# Reading the interface of a minibinder against oyster lysozyme 3

The target was the I-type lysozyme domain of lysozyme 3 from Crassostrea virginica: TGIVSQQCLQCICNVESGCKAIGCHFDVNSDSCGYFQIKEGYWHDCGSPGSSWRSCANDLACASKCVQAYMSRYIGFSGCSHSCESYARIHNGGPAGCKHTNTLGYWSHVHAQGCS

The starting design was a 94-residue helical minibinder: GVREGETLDELFFRLYDQAEKMIERKVKEKASDLSKKKKDKLYKIAYDFAVDNIGELRHKYRDSLEKFYEVVKEFIEEKLRKQFEKILEHVRAQ

The predicted pose of the binder on its target:
């Protein structure tokens, strides 16, 4: 169980990877991996579940647990409502992403998956 | 510096906020001409770099709030500033 609804996780997963274990893909600074396209630092922030970052990110149950822990860690400090919009924007933009206008486009894509 | 009674996570959030504000200032100063799409990409890459590095420093220096503060201030003033320029160059080339 966790604070992010399963519907919300599905929407974020769809936007990030089509909800598939797509492996790791390098961006400018580092790789993003798996179902939720998480970076190694994100995995550390969520408590490092599983045997490694890459394996956890590519296992739906582990990656979902990681997203849940990440949001649990940061939603209170963010000052934002406990909503799928806030969680999506934090996922995209980091601990304060729900306050930044540059994450609104990402939220629009998640919302289009059927989440609110 | 570290505030009286401040926890590790409270200090982390406060320092991360400082990093984000520096990134926002730099975007306004050096990237105001970019399209919204490119600005959003610039922000995302820069914020990701900051949170990943400050998070790693939080773990490494979890036993000393003062040392954590010192190393993150150095990170923001030196490494983040330099990396912002590289990220901006990358985004402009796209």
């Amino acid at each position: 169980t966790g604070i992010v609804s399963q519907q919300c996780l599905q929407c974020i997963c769809n936007v990030e990877s089509g909800c598939k274990a797509i492996g790791c893909h390098f961006d400018v600074n580092s790789d993003s991996c798996g179902y939720f396209q998480i970076k190694e630092g994100y995995w550390h922030d969520c408590g490092s579940p599983g045997s490694s970052w890459r394996s956890c990110a590519n296992d739906l149950a582990c990656a979902s647990k990681c997203v849940q822990a990440y949001m649990s860690r940061y939603i209170g400090f963010s000052g934002c409502s406990h909503s799928c919009e806030s969680y999506a924007r934090i996922h995209n933009g980091g601990p304060a992403g729900c306050k930044h206008t540059n994450t609104l486009g990402y939220w629009s894509h998640v919302h289009a998956q059927g989440c609110s | 510096g570290v505030r009286e009674g401040e926890t590790l996570d409270e200090l982390f959030f406060r320092l991360y906020d400082q990093a984000e504000k520096m990134i926002e200032r730099k975007v306004k100063e050096k990237a105001s001409d970019l399209s919204k799409k490119k600005k959003d990409k610039l922000y995302k890459i820069a914020y990701d770099f900051a949170v990943d590095n400050i998070g790693e420093l939080r773990h490494k220096y979890r036993d000393s709030l003062e040392k954590f503060y010192e190393v993150v201030k150095e990170f923001i003033e030196e490494k983040l500033r330099k990396q912002f320029e590289k990220i901006l160059e990358h985004v402009r080339a796209q």

The site included two target loops, one bearing Asp27, Val28 and Asn29, the other Pro95, Ala96 and His100, with Asn102 just beyond. Target Lys39 led into a helical stretch carrying Glu40, Gly41 and Asp45, while another helix presented Arg73, Tyr74 and Phe77.

All structures and outcomes below are computed predictions, plausible but untested by experiment. Each candidate was made from, and compared with, the best design so far, called the reference. Mutations always refer to the binder.

## 1. Tyr47Gln

Binder Tyr47, on helix 2, lay against target His100. Replacing it with glutamine was predicted to be damaging, and tyrosine stayed. The candidate could not be placed reliably on the target, so its contacts were unknown. The aromatic ring may have supported the interface or the binder's own fold.

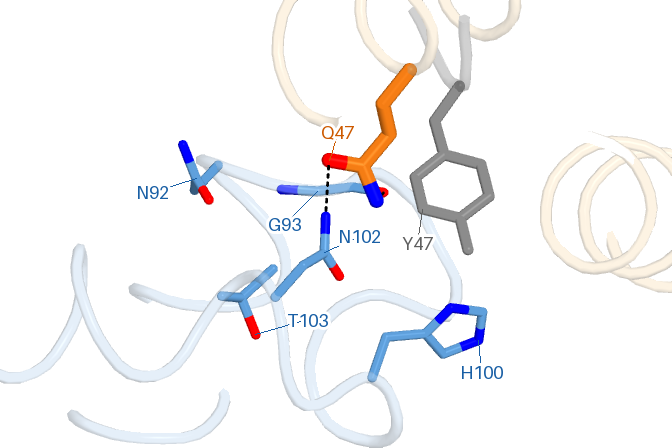
Tyr47Gln, with the old side chain in gray, the new one in orange and target residues, including His100 and Asn102, in blue. Here and below, any dashes link polar atoms that lie close in one sampled model; the text counts only contacts that most of the models share.

## 2. Glu20Tyr

On helix 1, binder Glu20 touched target His100 and hydrogen-bonded to it. Tyrosine performed about equally in silico and was not adopted. It contacted target His100 and hydrogen-bonded to Asn102, but binder Asp40, Tyr47 and Val51 lost contacts, so gains and losses may have cancelled.

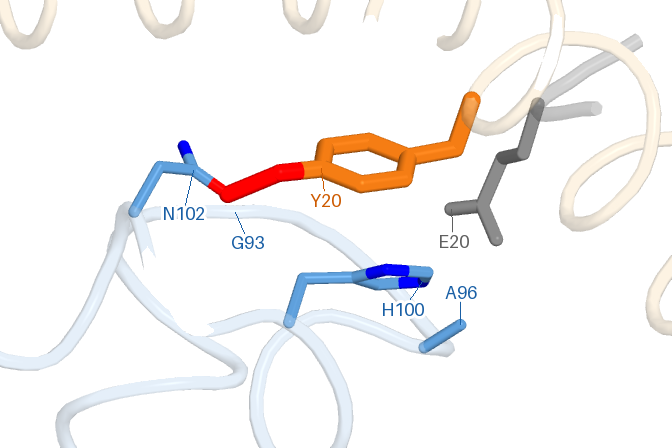
Glu20Tyr beside target His100 and Asn102.

## 3. Arg58Gln

Binder Arg58, on helix 2, formed a salt bridge with target Asp45 and a hydrogen bond with Tyr74, while lying near the target's similarly charged Arg73. The glutamine candidate was expected to be a weaker binder and was dropped. Gln58 hydrogen-bonded to target Arg73 but lost both former partners, suggesting that relief from repulsion did not repay the loss.

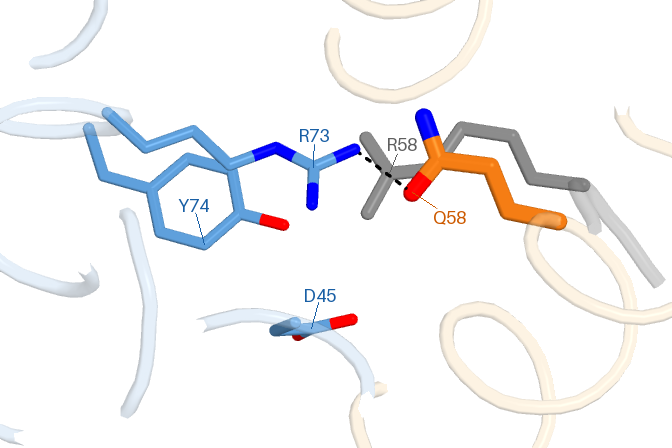
Arg58Gln among target Asp45, Arg73 and Tyr74.

## 4. Gln83Glu

From helix 3, binder Gln83 hydrogen-bonded to target Asn29. Glutamate, similar in shape but charged, was predicted to be tolerated without benefit, and the reference stood. Glu83 made no lasting target contact, so that hydrogen bond appeared dispensable.

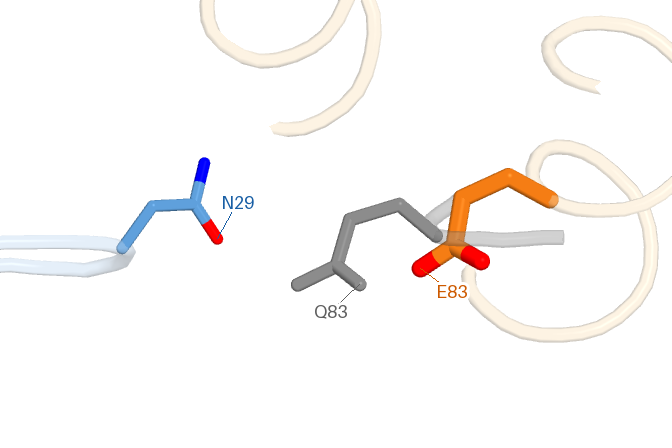
Gln83Glu near target Asn29.

## 5. Phe13Gly

Binder Phe13, on helix 1, rested against target Phe77. Removing its side chain left predicted binding about the same, and phenylalanine was retained. Gly13 only grazed that target ring, and binder Arg58 lost its salt bridge, while binder Lys44 reached target Asn92. The contacts did not readily explain why so large a deletion cost so little.

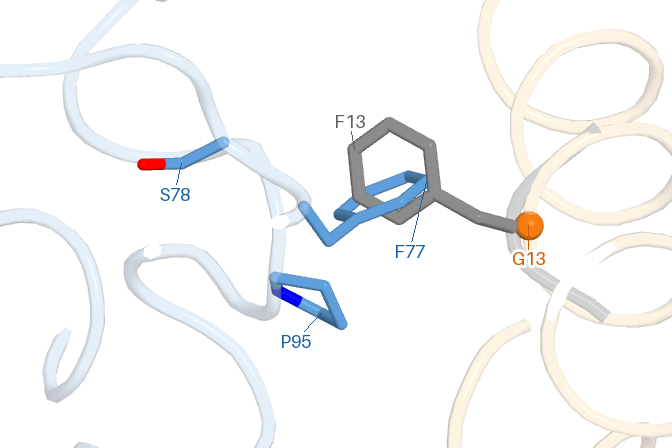
Phe13Gly with target Phe77, Ser78 and Pro95.

## 6. His90Lys

Binder His90, on helix 3, leaned on target Val28. Lysine made no clear difference in silico and was not kept. It had no persistent target partner, which suggested that the histidine contact contributed little.

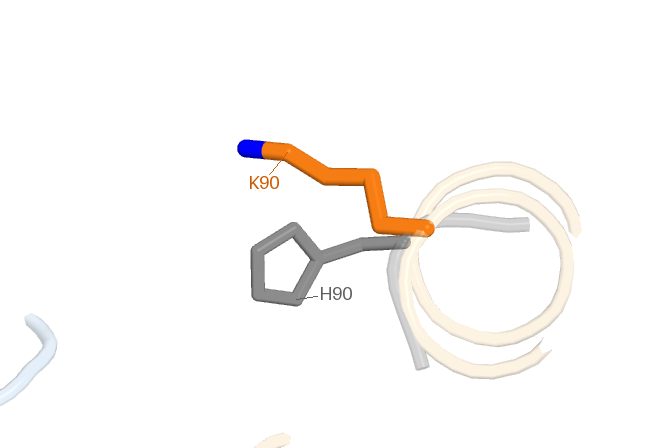
His90Lys, with the old binder laid onto the new pose and no target residue close enough to draw.

## 7. Asp52Asn

On helix 2, binder Asp52 sat against target Lys39. Asparagine was predicted to strengthen binding slightly, and this candidate became the reference. Asn52 touched target Gly41 and hydrogen-bonded to its backbone. An amide can donate a hydrogen bond where a carboxylate cannot, and a neutral group probably sat more comfortably near target Glu40.

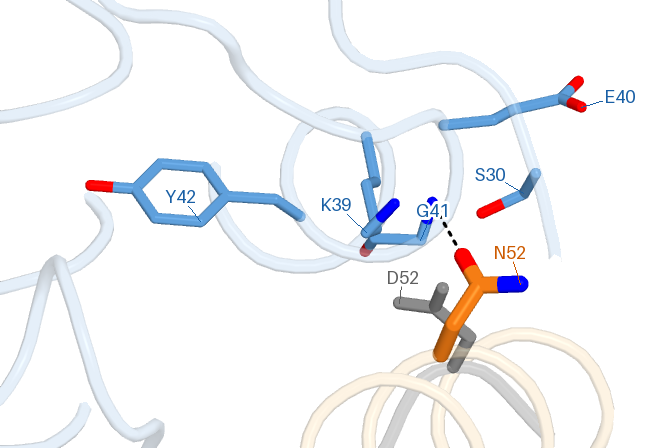
Asp52Asn beside target Lys39, Glu40 and Gly41.

## 8. Gln83Asp

Binder Gln83, the helix 3 partner of target Asn29, was next changed to aspartate. This candidate underperformed in silico and was set aside. Asp83 held no target contact, and the backbone hydrogen bond between binder Ile45 and target Asn29 disappeared. Both losses had been tolerated separately before, so neither alone explained the result. Aspartate's poorer fit in helices, compared with glutamate or glutamine, may have mattered.

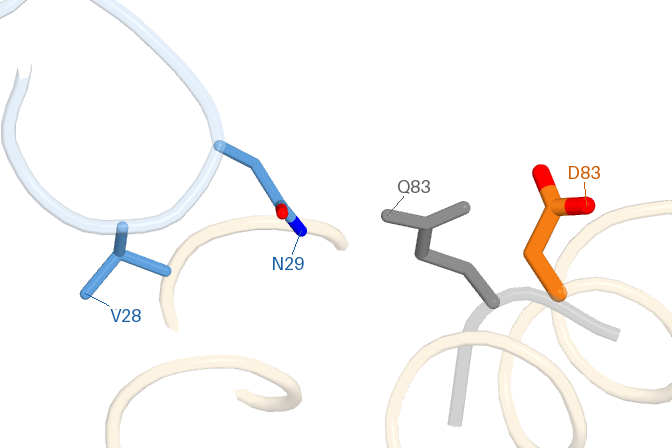
Gln83Asp near target Val28 and Asn29.

## 9. Met22Leu

Binder Met22, on helix 1, had no regular contact with the target. Leucine was predicted to be neutral, leaving the reference unchanged. It also stayed clear of the target, consistent with a conservative hydrophobic swap outside the interface.

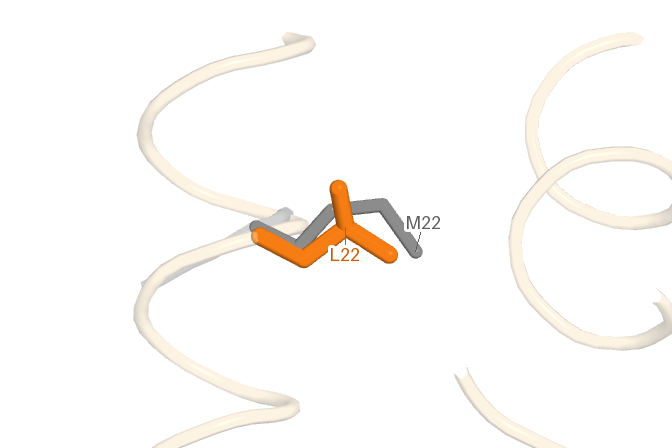
Met22Leu, with no target residue near enough to show.

## 10. Ile45Tyr

Binder Ile45, on helix 2, touched target Val28 and shared a backbone hydrogen bond with Asn29. Tyrosine was predicted to stabilize the complex and was carried forward. It preserved both interactions and also reached target Asp27. Meanwhile, binder Asp48 gained a salt bridge with target Lys39, and binder Gln83 a hydrogen bond to the backbone of target Val28. The larger ring likely covered this loop more fully.

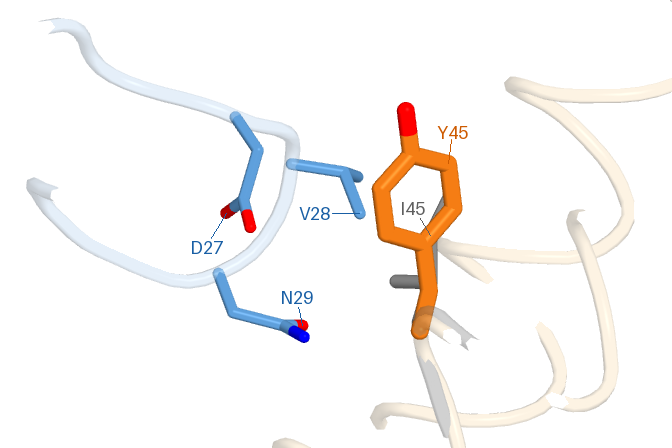
Ile45Tyr against target Asp27, Val28 and Asn29.

## 11. Glu20Val and Gly55Ser

Binder Glu20, on helix 1, touched and hydrogen-bonded to target His100, while binder Gly55, on helix 2, scarcely reached target Asp45. With valine and serine in their places, the candidate outperformed the reference in silico and replaced it.

Val20 still touched target His100, without the hydrogen bond. Ser55 met target Gly41 and hydrogen-bonded to Asp45. A small hydroxyl group plausibly suited that acidic neighbour, but neither mutation was tested alone, so neither could be given the credit.

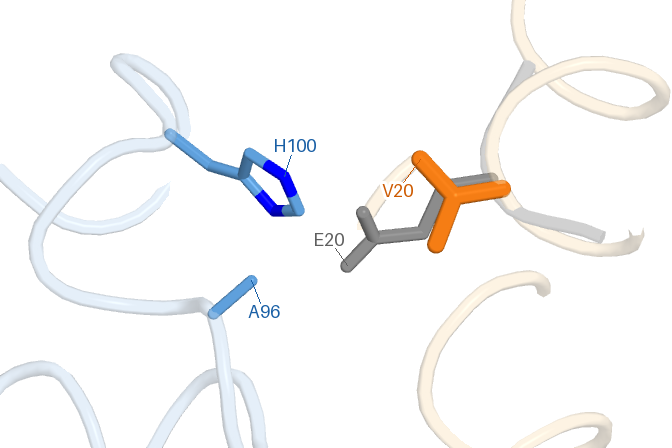
Glu20Val with target Ala96 and His100.

## 12. His90Gln

Binder His90 still rested on target Val28 from helix 3. Glutamine was expected to bind about as well, and histidine remained. Gln90 merely brushed that valine, reinforcing the inference from lysine that this contact was peripheral.

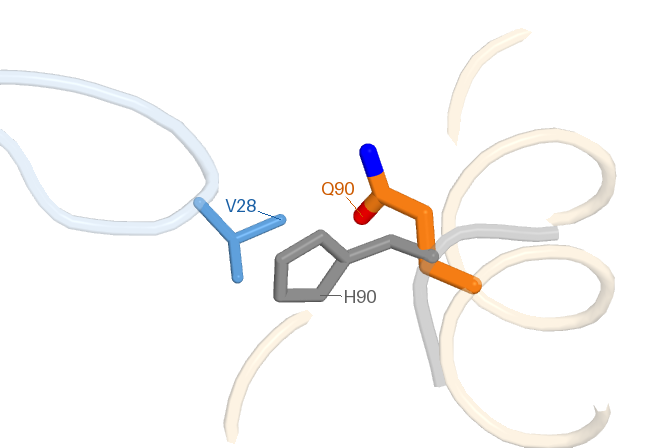
His90Gln near target Val28.

## 13. Glu56Leu

Binder Glu56, on helix 2, touched target Gly41 and hydrogen-bonded to its backbone, with the target's negatively charged Glu40 nearby. The leucine candidate was expected to be a far stronger binder and became the reference.

Leu56 lay against target Glu40 and Gly41, and binder Lys44 gained a hydrogen bond to the backbone of target Asn92. Exchanging charge repulsion for nonpolar contact probably outweighed the hydrogen bonds lost from binder positions 56 and 83.

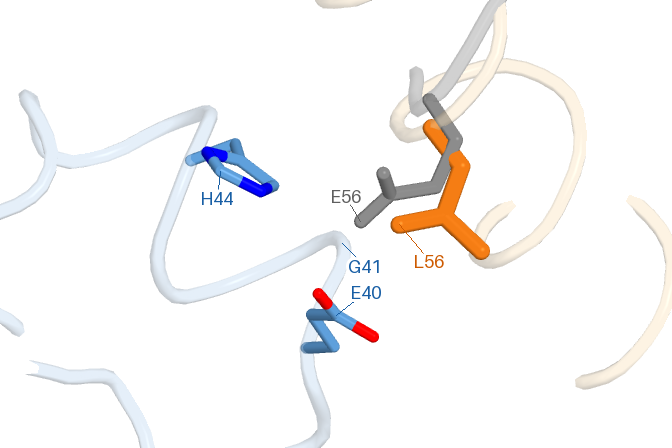
Glu56Leu beside target Glu40, Gly41 and His44.

## 14. Asp17Met

Binder Asp17, on helix 1, lacked a consistent target partner. Methionine was predicted to be slightly advantageous and was kept. It lightly touched target Ala96, whose backbone gained a hydrogen bond from binder Tyr16. A flexible, uncharged side chain may have helped the helix settle against this loop.

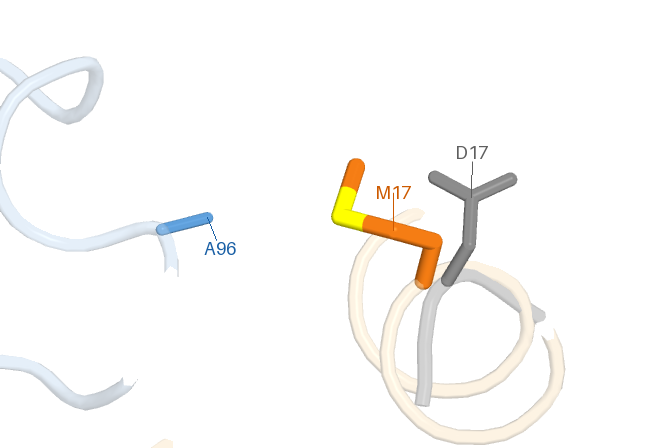
Asp17Met near target Ala96.

## 15. Arg58Lys

In this reference, Arg58 on binder helix 2 pressed against target Arg73 and hydrogen-bonded to Tyr74. Lysine was predicted to be tolerated with no clear gain, so arginine stayed. Lys58 kept the hydrogen bond and formed a salt bridge with target Asp45, though it remained near target Arg73. Together with the glutamine result, this suggested a preference for a long, positive side chain.

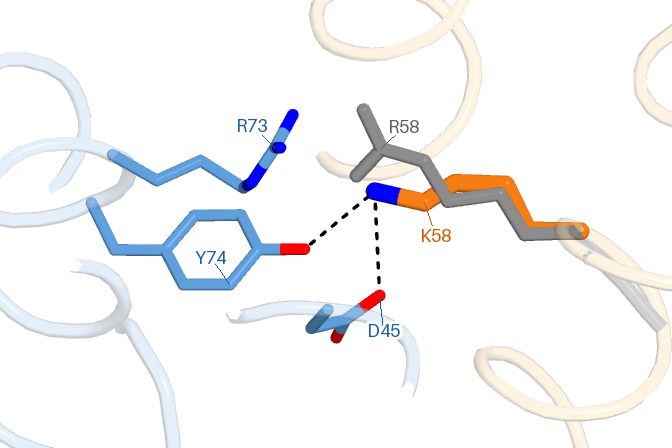
Arg58Lys among target Asp45, Arg73 and Tyr74.

## The highest-ranked design

Candidate 14 ranked best overall: GVREGETLDELFFRLYMQAVKMIERKVKEKASDLSKKKKDKLYKYAYDFAVNNISLLRHKYRDSLEKFYEVVKEFIEEKLRKQFEKILEHVRAQ

It carried Asp17Met, Glu20Val, Ile45Tyr, Asp52Asn, Gly55Ser and Glu56Leu. Its interface was modelled with confidence, and it was expected to be a far stronger binder than the starting design.

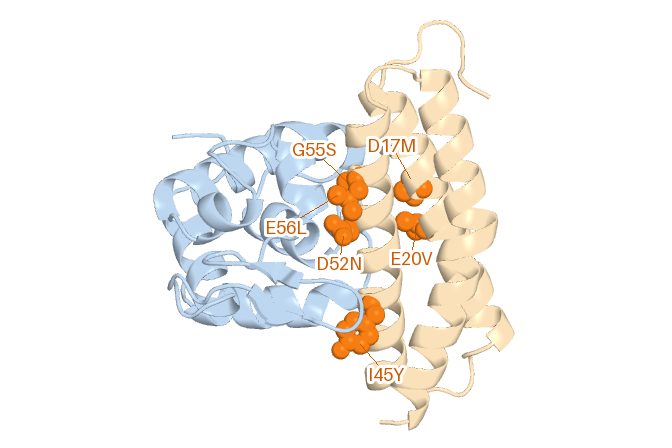
The final complex, with the target in pale blue, the binder in pale orange and side chains that differ from the start as orange spheres.

## What this target wants from a binder

Binder helix 2 carried most of the interface. Opposite target Glu40, Gly41 and Asp45, the predictions favored uncharged binder residues: above all leucine at 56, and more modestly an amide at 52. Serine at 55 was favored in combination with valine at 20. They also favored tyrosine at 45 over the target's Val28 loop, tyrosine at 47 near target His100, and arginine or lysine at 58 within reach of target Tyr74.

On helix 1, binder Tyr16 met target Pro95 and Ala96, and neighbouring methionine at 17 was slightly preferred to aspartate. Binder positions 13, 22 and 90 tolerated the replacements tried. The predictions argued against glutamine at 47 or 58, aspartate at 83 and, especially, an acidic side chain facing target Glu40.